# Shaping a nanobody against an AMP-binding enzyme

The target is an AMP-binding enzyme from Gammaproteobacteria, and the sequence shown may be just one of its domains. The site considered here spans a helical face and the strands and loops beside it.

Target sequence: MVKDKKEGFPSSYLTNESSLACQLKIIDGNLWIKSANGCTKFIKGDLDIDDAGFINTGDMVKIEKDRVFFLGRKSGSINVGGNKVMPEKVESVLEQHSYVVMAKVFSKANSVLGSLVACEIVLDQNAKGLPFKEVKREVLSFCKEELQLFEMPALVKVVEAIKINATGKKVRS

Starting nanobody (VHH) sequence: EVQLVESGGGLVQAGGSLRLSCVASGIDLDFFILAWYRQPPGNERDWVATIAYDQTKVADSVKGRFTVSRDNAKNTLYLQMNSLEPEDTATYYCWDEDEEIWGQGTLVTVSS

The predicted pose of the binder on its target:
């Protein structure tokens, strides 16, 4: 398992045959993994295995330059007017702004678009004392440079903390 | 504080047109989901139109007659209402999805 999910991992891992413990490949944006011992007790539900013994992890990734970036879980995507939005991508962009310590992105039902992109953000101390609408405007203006229009957070709330489960992942319910 | 103020309502003959405005303060409209609702006398509020990102949608009952738009430089949401019918008589409200607030409403009366 690649540990550096925030910054991606080198794309050379996809072609490195010297690794006897684990092999990786990407098909249609899905990350597939093959373990030398073949045990996959951590994967819930039916196994999606190809002829070469690779298992579909359900993780969506992309390659930019020489690195592979984790985009999120396929099952966790948000459908905004027919467009797929990965919460983890939007969270990563939000968290790049100096005002944002942590962000949680989720869907909210909308009768027009199917779903809207919503977020909760934990503010850094440097944003203390600023009017919320100024903070929101600055953060969203930054996001506009990095996100597609349909990926933009349409609903933004400030929270004191974001719950993290025992594995260090955000609780998205 | 976010505020929404509707205007442009009034009395109009059937077949006529009106353009409603909703001026927002305290927010930039570029990034928001905004909608028009209407409340006929003695009835619940019904959805009329939404503008979301670069997309618009109107209720089937007003399709082809009503158009929603916005002017981000003026922080204003518009509802163009054409071919008005007596059934369009209602108080019209704008709604901000993010702030979950309503405007005060503007009355439209369509006489036969």

All structures and binding changes here are computed by a model, not measured. Residues are numbered sequentially along each chain, without an antibody numbering scheme. Each variant is made from the working design, the best so far, and compared with it.

## The binder's three CDR loops

Variant 1. What does p.Asp54Ser/p.Glu97Leu do? It removes acids from CDR2 and CDR3. Their original partners are unknown, because the starting design cannot be placed reliably on the target.

Prediction: The pair is predicted to diminish binding. Placement stays uncertain, so contacts offer no explanation.

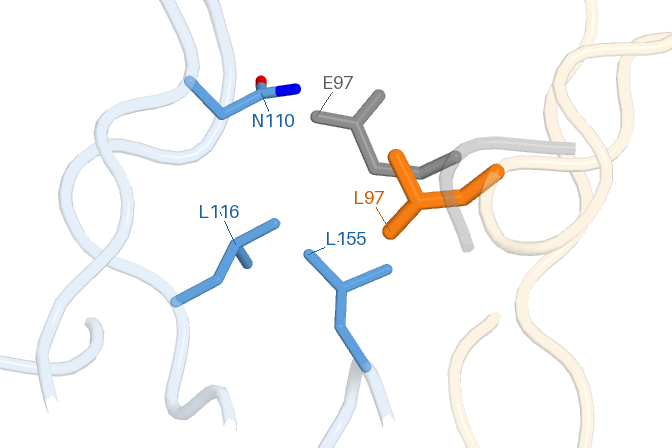
The p.Glu97Leu mutation is shown with the old side chain gray, the new one orange, and target Asn110, Leu116 and Leu155 blue. Each close-up shows one of several predicted models, with close polar atoms joined by dashes; the text goes by what most predictions agree on, which may be fewer bonds.

Variant 2. What if p.Phe31Val replaces a CDR1 ring, its contacts also unknown, with a small branched side chain?

Prediction: Predicted affinity is about the same. No dependable binding orientation emerges, and the starting design is retained.

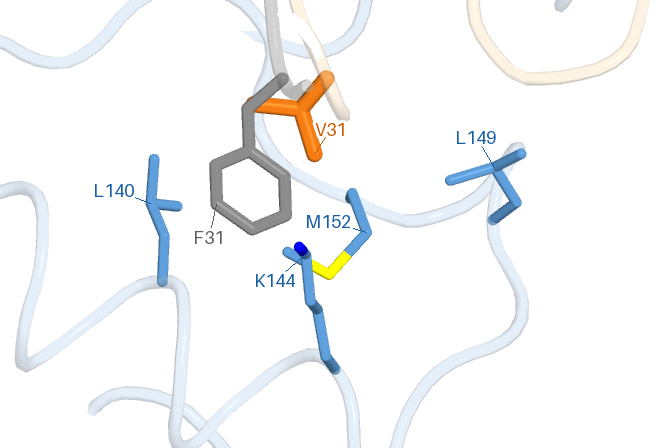
Binder p.Phe31Val is shown with target Leu140, Lys144, Leu149 and Met152.

Variant 3. How does p.Phe31Tyr/p.Ala52Gly fare, adding a hydroxyl to that ring and removing a methyl from CDR2?

Prediction: The predicted effect is roughly neutral. The complex is still unsettled, and neither mutation is kept.

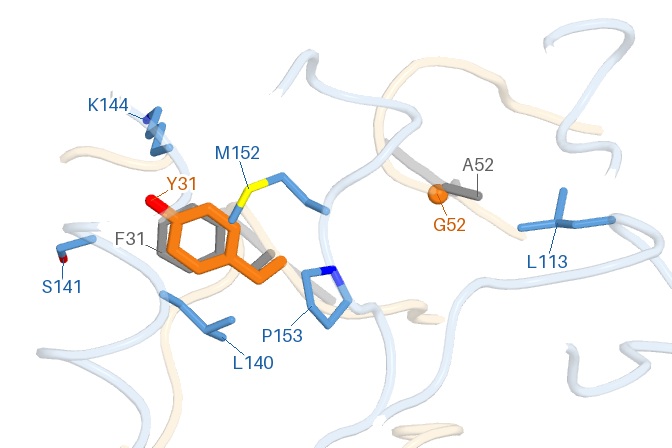
Binder p.Phe31Tyr/p.Ala52Gly appears with target residues including Leu113, Leu140 and Met152.

Variant 4. What follows from p.Tyr53Val/p.Asp98Lys, which removes a CDR2 ring and reverses a CDR3 charge?

Prediction: Predicted affinity falls. Without a trustworthy structure, the cause remains open.

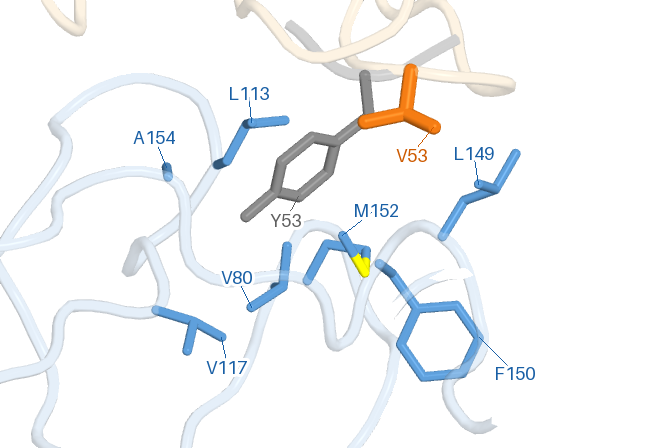
Binder p.Tyr53Val is drawn with target residues including Leu149, Met152 and Ala154.

Variant 5. What about p.Asp30Glu/p.Gln55Arg, which lengthens a CDR1 acid and adds a positive charge to CDR2?

Prediction: Predicted affinity rises sharply, and this becomes the working design. The binder now has a well-defined position. Its Glu30 forms a salt bridge with target Lys144, while its Arg55 lies against target Val80 and hydrogen-bonds to the backbone of Leu113 and Ser115. The longer side chains may anchor separate parts of the site, although their individual contributions cannot be separated.

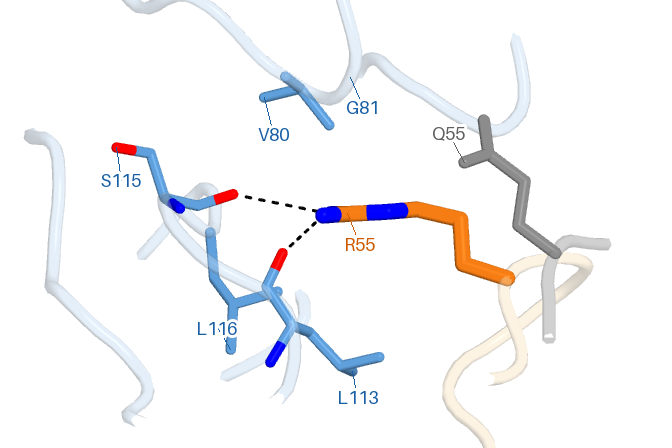
Binder p.Gln55Arg is shown with target Val80, Gly81, Leu113, Ser115 and Leu116.

## Around target Lys133, Lys136 and Pro153

Variant 6. What does p.Ile27Leu/p.Tyr53Phe do? Binder Ile27 rests against target Lys133. Binder Tyr53 covers target Met152, Pro153 and Ala154 and hydrogen-bonds to the Pro153 backbone.

Prediction: The predicted effect is negative. Phe53 keeps the ring contacts but loses the hydrogen bond, Leu27 only grazes Lys133, and a salt bridge from binder Glu99 to that lysine disappears. Either the missing hydroxyl or the altered branching at position 27 could be responsible.

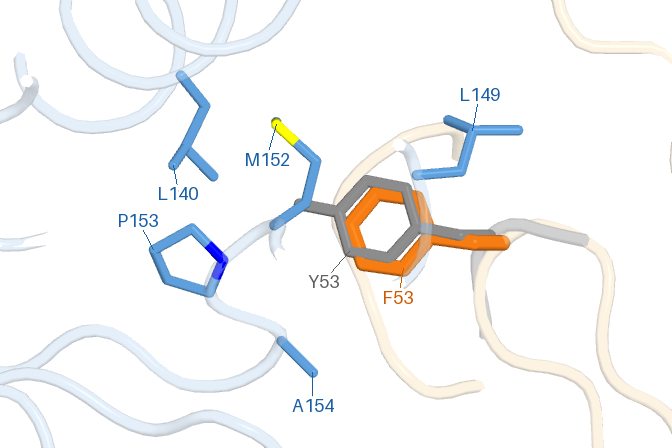
Binder p.Tyr53Phe appears with target Leu140, Leu149, Met152, Pro153 and Ala154.

Variant 7. How does p.Tyr53Phe/p.Asp98Tyr compare? It again alters the ring beside target Pro153, and replaces a CDR3 aspartate that forms a salt bridge with target Lys136.

Prediction: This is predicted to diminish binding greatly, and the binder can no longer be placed reliably. The steeper fall than in variant 6 suggests that a bulky ring fits poorly at position 98, though that mutation is not tested alone.

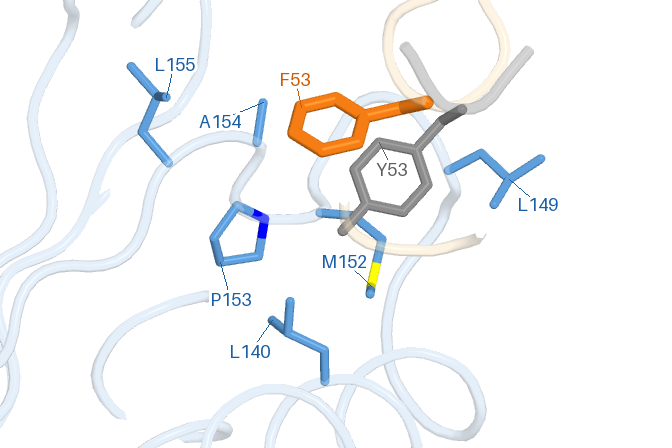
Binder p.Tyr53Phe, overlaid on the earlier design's pose, is shown with target residues including Met152, Pro153 and Ala154.

Variant 8. What happens with p.Phe32Glu, at a CDR1 ring that leans on target Lys136?

Prediction: The mutation is predicted to boost binding and joins the working design. Glu32 forms a salt bridge with Lys136, although the backbone of binder Phe31 loses its hydrogen bond to that lysine. A polar partner probably suits the lysine's charged tip better than a hydrophobic ring does.

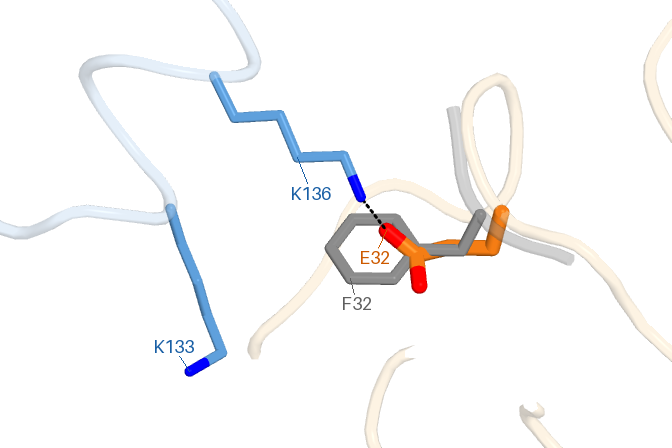
Binder p.Phe32Glu is drawn with target Lys133 and Lys136.

Variant 9. What if p.Glu32Asn puts a neutral amide in place of the acid paired with target Lys136?

Prediction: Predicted affinity hardly moves, so Glu32 stays. Asn32 hydrogen-bonds to Lys136. Elsewhere, binder Ile33 loses contact with target Leu116 and Ala154, and binder Glu97 loses its hydrogen bond to target Asn110. Together, the two variants at position 32 suggest that polarity matters more than a full charge.

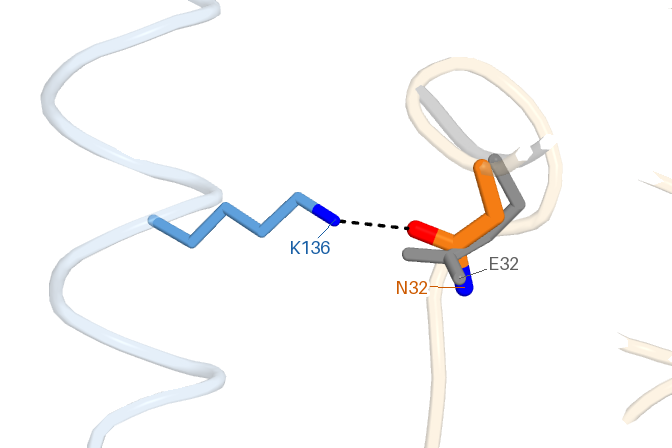
Binder p.Glu32Asn is shown with target Lys136.

## Target Leu149 and the nearby strands and loops

Variant 10. What comes of p.Tyr53Trp/p.Asp54Gly in CDR2? Binder Tyr53 lies along the target's Met152–Ala154 loop, and binder Asp54 contacts target Leu149.

Prediction: The predicted effect is strongly negative. Trp53 keeps the backbone hydrogen bond to Pro153 but no longer sits snugly against that residue, and Gly54 scarcely reaches Leu149. Binder Asp28, Phe31 and Ile33 also lose contacts. The larger ring, a more flexible loop, or both may disturb the fit.

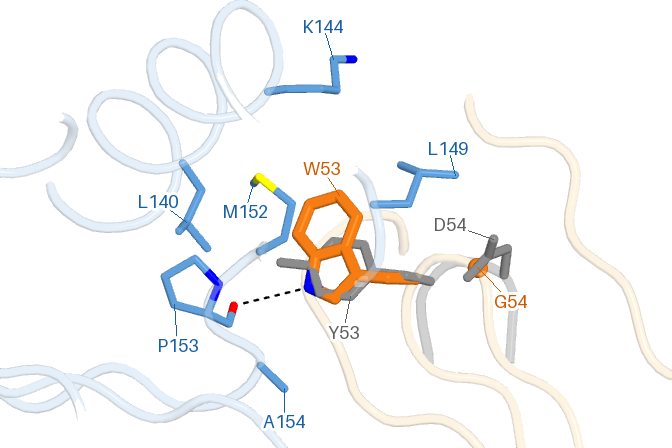
Binder p.Tyr53Trp/p.Asp54Gly appears with target residues including Leu149, Met152, Pro153 and Ala154.

Variant 11. How does p.Lys57Leu fare, given that this CDR2 lysine rests against target Val112?

Prediction: Predicted affinity falls. Leu57 still contacts Val112, so the contacts do not explain the loss. A hydrophobic neighbour does not necessarily call for a more hydrophobic side chain.

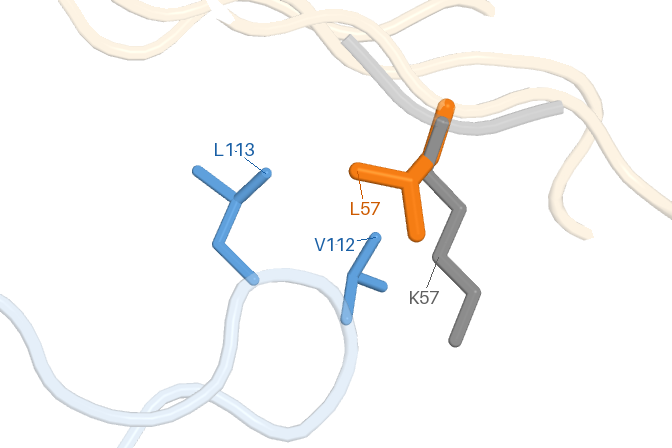
Binder p.Lys57Leu is drawn with target Val112 and Leu113.

Variant 12. What does p.Asp28Gln/p.Ile33Trp do in CDR1? Binder Asp28 forms a salt bridge with target Arg137, and binder Ile33 nestles among target Leu116, Ala154 and Leu155.

Prediction: The pair is predicted to diminish binding severely. Gln28 touches Arg137 without the salt bridge. Trp33 reaches target Asn110 and Leu113 but leaves Ala154, and binder Glu97 loses its hydrogen bond to Asn110. Lost charge pairing and crowding by the large indole are both plausible causes.

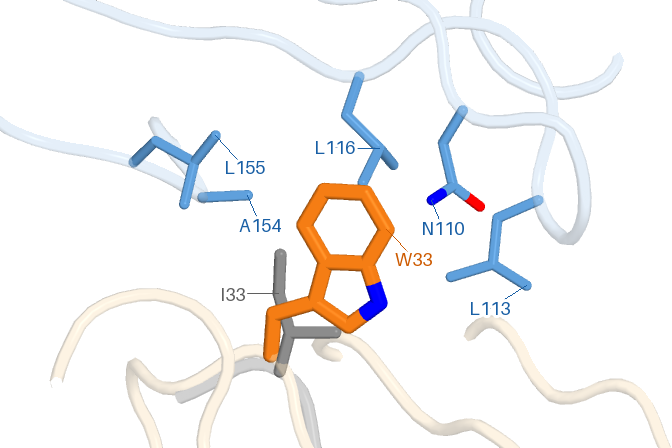
Binder p.Ile33Trp is shown with target Asn110, Leu113, Leu116, Ala154 and Leu155.

Variant 13. What about p.Ala52Lys/p.Lys57Ser in CDR2? Binder Ala52 just brushes target Leu113, while binder Lys57 contacts target Val112.

Prediction: Predicted binding is essentially unchanged, and the working design stands. Lys52 and Ser57 contact target Ala154 and Val112 respectively, each hydrogen-bonding to the backbone. However, binder Asp28 loses its salt bridge to target Arg137, and binder Phe31 leaves target Met152, so gains and losses may cancel.

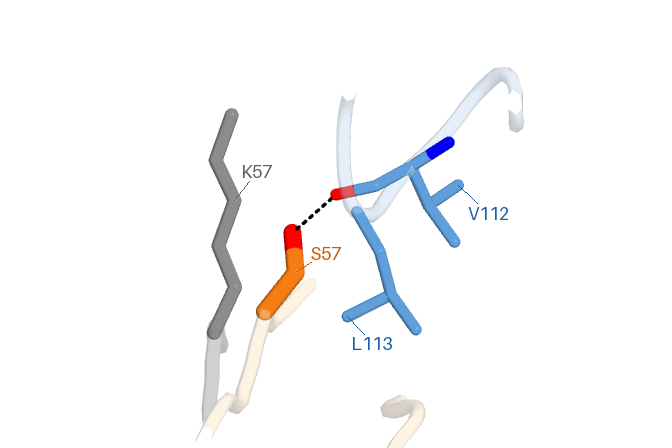
Binder p.Lys57Ser appears with target Val112 and Leu113.

## From the target's helical face to Leu113

Variant 14. What happens when p.Phe31Met swaps a ring for a flexible chain? Binder Phe31 sits against target Arg137, Leu140, Ser141 and Met152.

Prediction: Predicted affinity falls steeply. Met31 makes only glancing contact with target Leu140, Leu149 and Met152, and the binder shifts, losing contacts at target Lys133 and Arg137 while gaining others at Val112 and Leu113. The flat ring probably helps seat CDR1 on the helical face. The earlier neutral results with valine and tyrosine come from a design with no settled interface to disrupt.

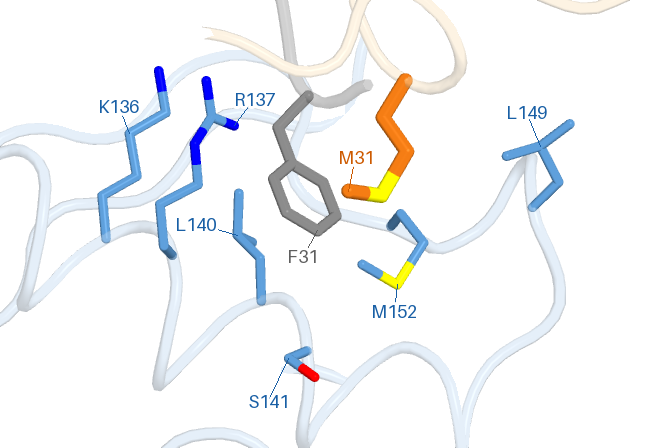
Binder p.Phe31Met is drawn with target residues including Arg137, Leu140, Ser141 and Met152.

Variant 15. How does p.Ile27Met/p.Ala52Leu fare? Binder Ile27 contacts target Lys133, and binder Ala52 hardly reaches target Leu113.

Prediction: The predicted effect is about neutral, and neither mutation is adopted. Met27 retains the Lys133 contact, and Leu52 meets target Leu113 and Ala154. Binder Ile33 and Tyr53 each give up some existing contacts, suggesting that leucine fills space at its neighbours' expense.

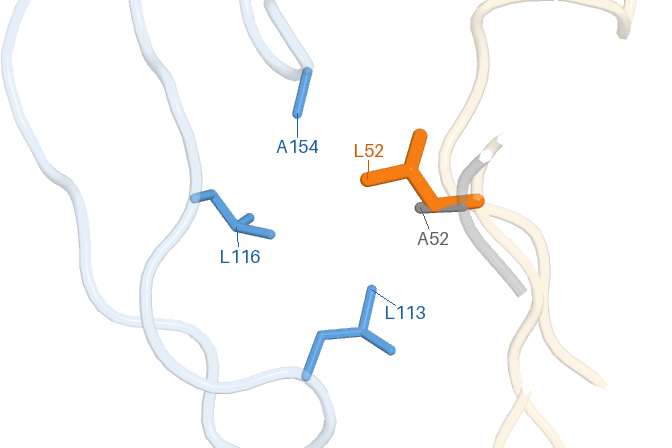
Binder p.Ala52Leu is shown with target Leu113, Leu116 and Ala154.

Variant 16. What follows from p.Ala52Val/p.Asp98Asn? It changes the same alanine near target Leu113 and the CDR3 acid paired with target Lys136.

Prediction: Predicted affinity rises, and both mutations enter the working design. Val52 settles against Leu113, and Asn98 trades the salt bridge for a hydrogen bond to the target's Ala154 backbone. Binder Tyr53 gains contact with target Leu149, and binder Lys57 hydrogen-bonds to the target's Val112 backbone. Valine may fill the gap without crowding, while binder Glu32 still provides an acid for Lys136. Neither mutation can be credited alone.

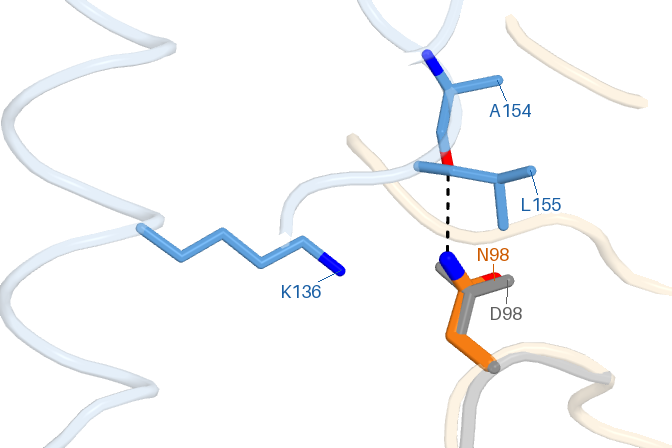
Binder p.Asp98Asn appears with target Lys136, Ala154 and Leu155.

Variant 17. What does p.Phe31Asp/p.Arg55Val do? Binder Phe31 bridges the target's helical face and Met152, and binder Arg55 engages target Val80 and the backbone of Leu113 and Ser115.

Prediction: The predicted effect is strongly negative. Asp31 gains a salt bridge with target Lys144 but keeps only Leu140 among the ring's partners. Val55 loses the backbone hydrogen bonds and merely skims target Val80, Leu113 and Phe150. The new charge pair apparently cannot offset these combined losses.

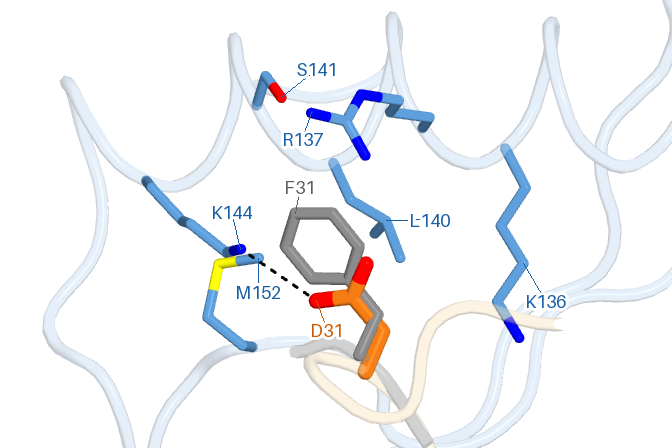
Binder p.Phe31Asp is drawn with target residues including Arg137, Leu140, Lys144 and Met152.

## The whole interface

The best design overall is variant 16, which differs from the start by p.Asp30Glu/p.Phe32Glu/p.Ala52Val/p.Gln55Arg/p.Asp98Asn. Its predicted binding is far better than the starting design's, and its interface is modelled with confidence.

Final sequence: EVQLVESGGGLVQAGGSLRLSCVASGIDLEFEILAWYRQPPGNERDWVATIVYDRTKVADSVKGRFTVSRDNAKNTLYLQMNSLEPEDTATYYCWDENEEIWGQGTLVTVSS

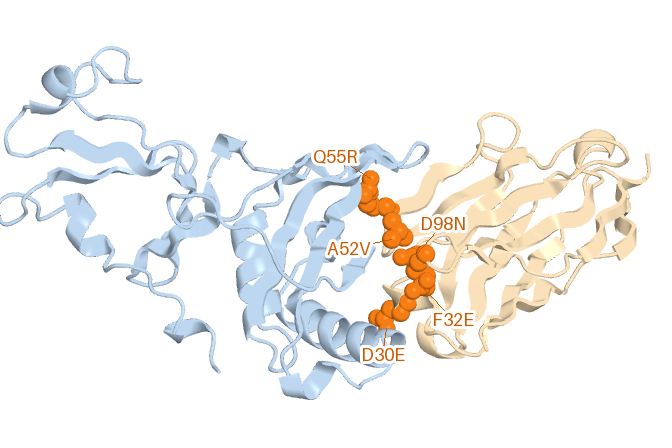
The final complex shows the target in pale blue and the binder in pale orange, with side chains that differ from the start as orange spheres.

Along the helical face, the predictions favor a CDR1 ring flanked by polar groups. Binder Phe31 supplies the ring, while the acids Asp28, Glu30 and Glu32 meet target Arg137, Lys144 and Lys136 respectively. An amide serves about as well at position 32.

Across the strands and loops, they favor moderately sized hydrophobic side chains, such as binder Ile33 and Val52, and hydrogen-bond donors that reach the target's backbone. Binder Tyr53 bonds to target Pro153, Arg55 to Leu113 and Ser115, Lys57 to Val112, and Asn98 to Ala154. Binder Trp47, Thr50, Asp54 and Glu97 complete the interface against target Val112, Leu113, Leu149 and Asn110 respectively.

The predictions argue against giving up the binder's Phe31 ring in this interface or putting leucine at position 57. Less certainly, because the mutations come in pairs, they also discourage large aromatics at 33 and 98, replacing Tyr53 or Asp54, neutralizing Asp28, and shortening Arg55.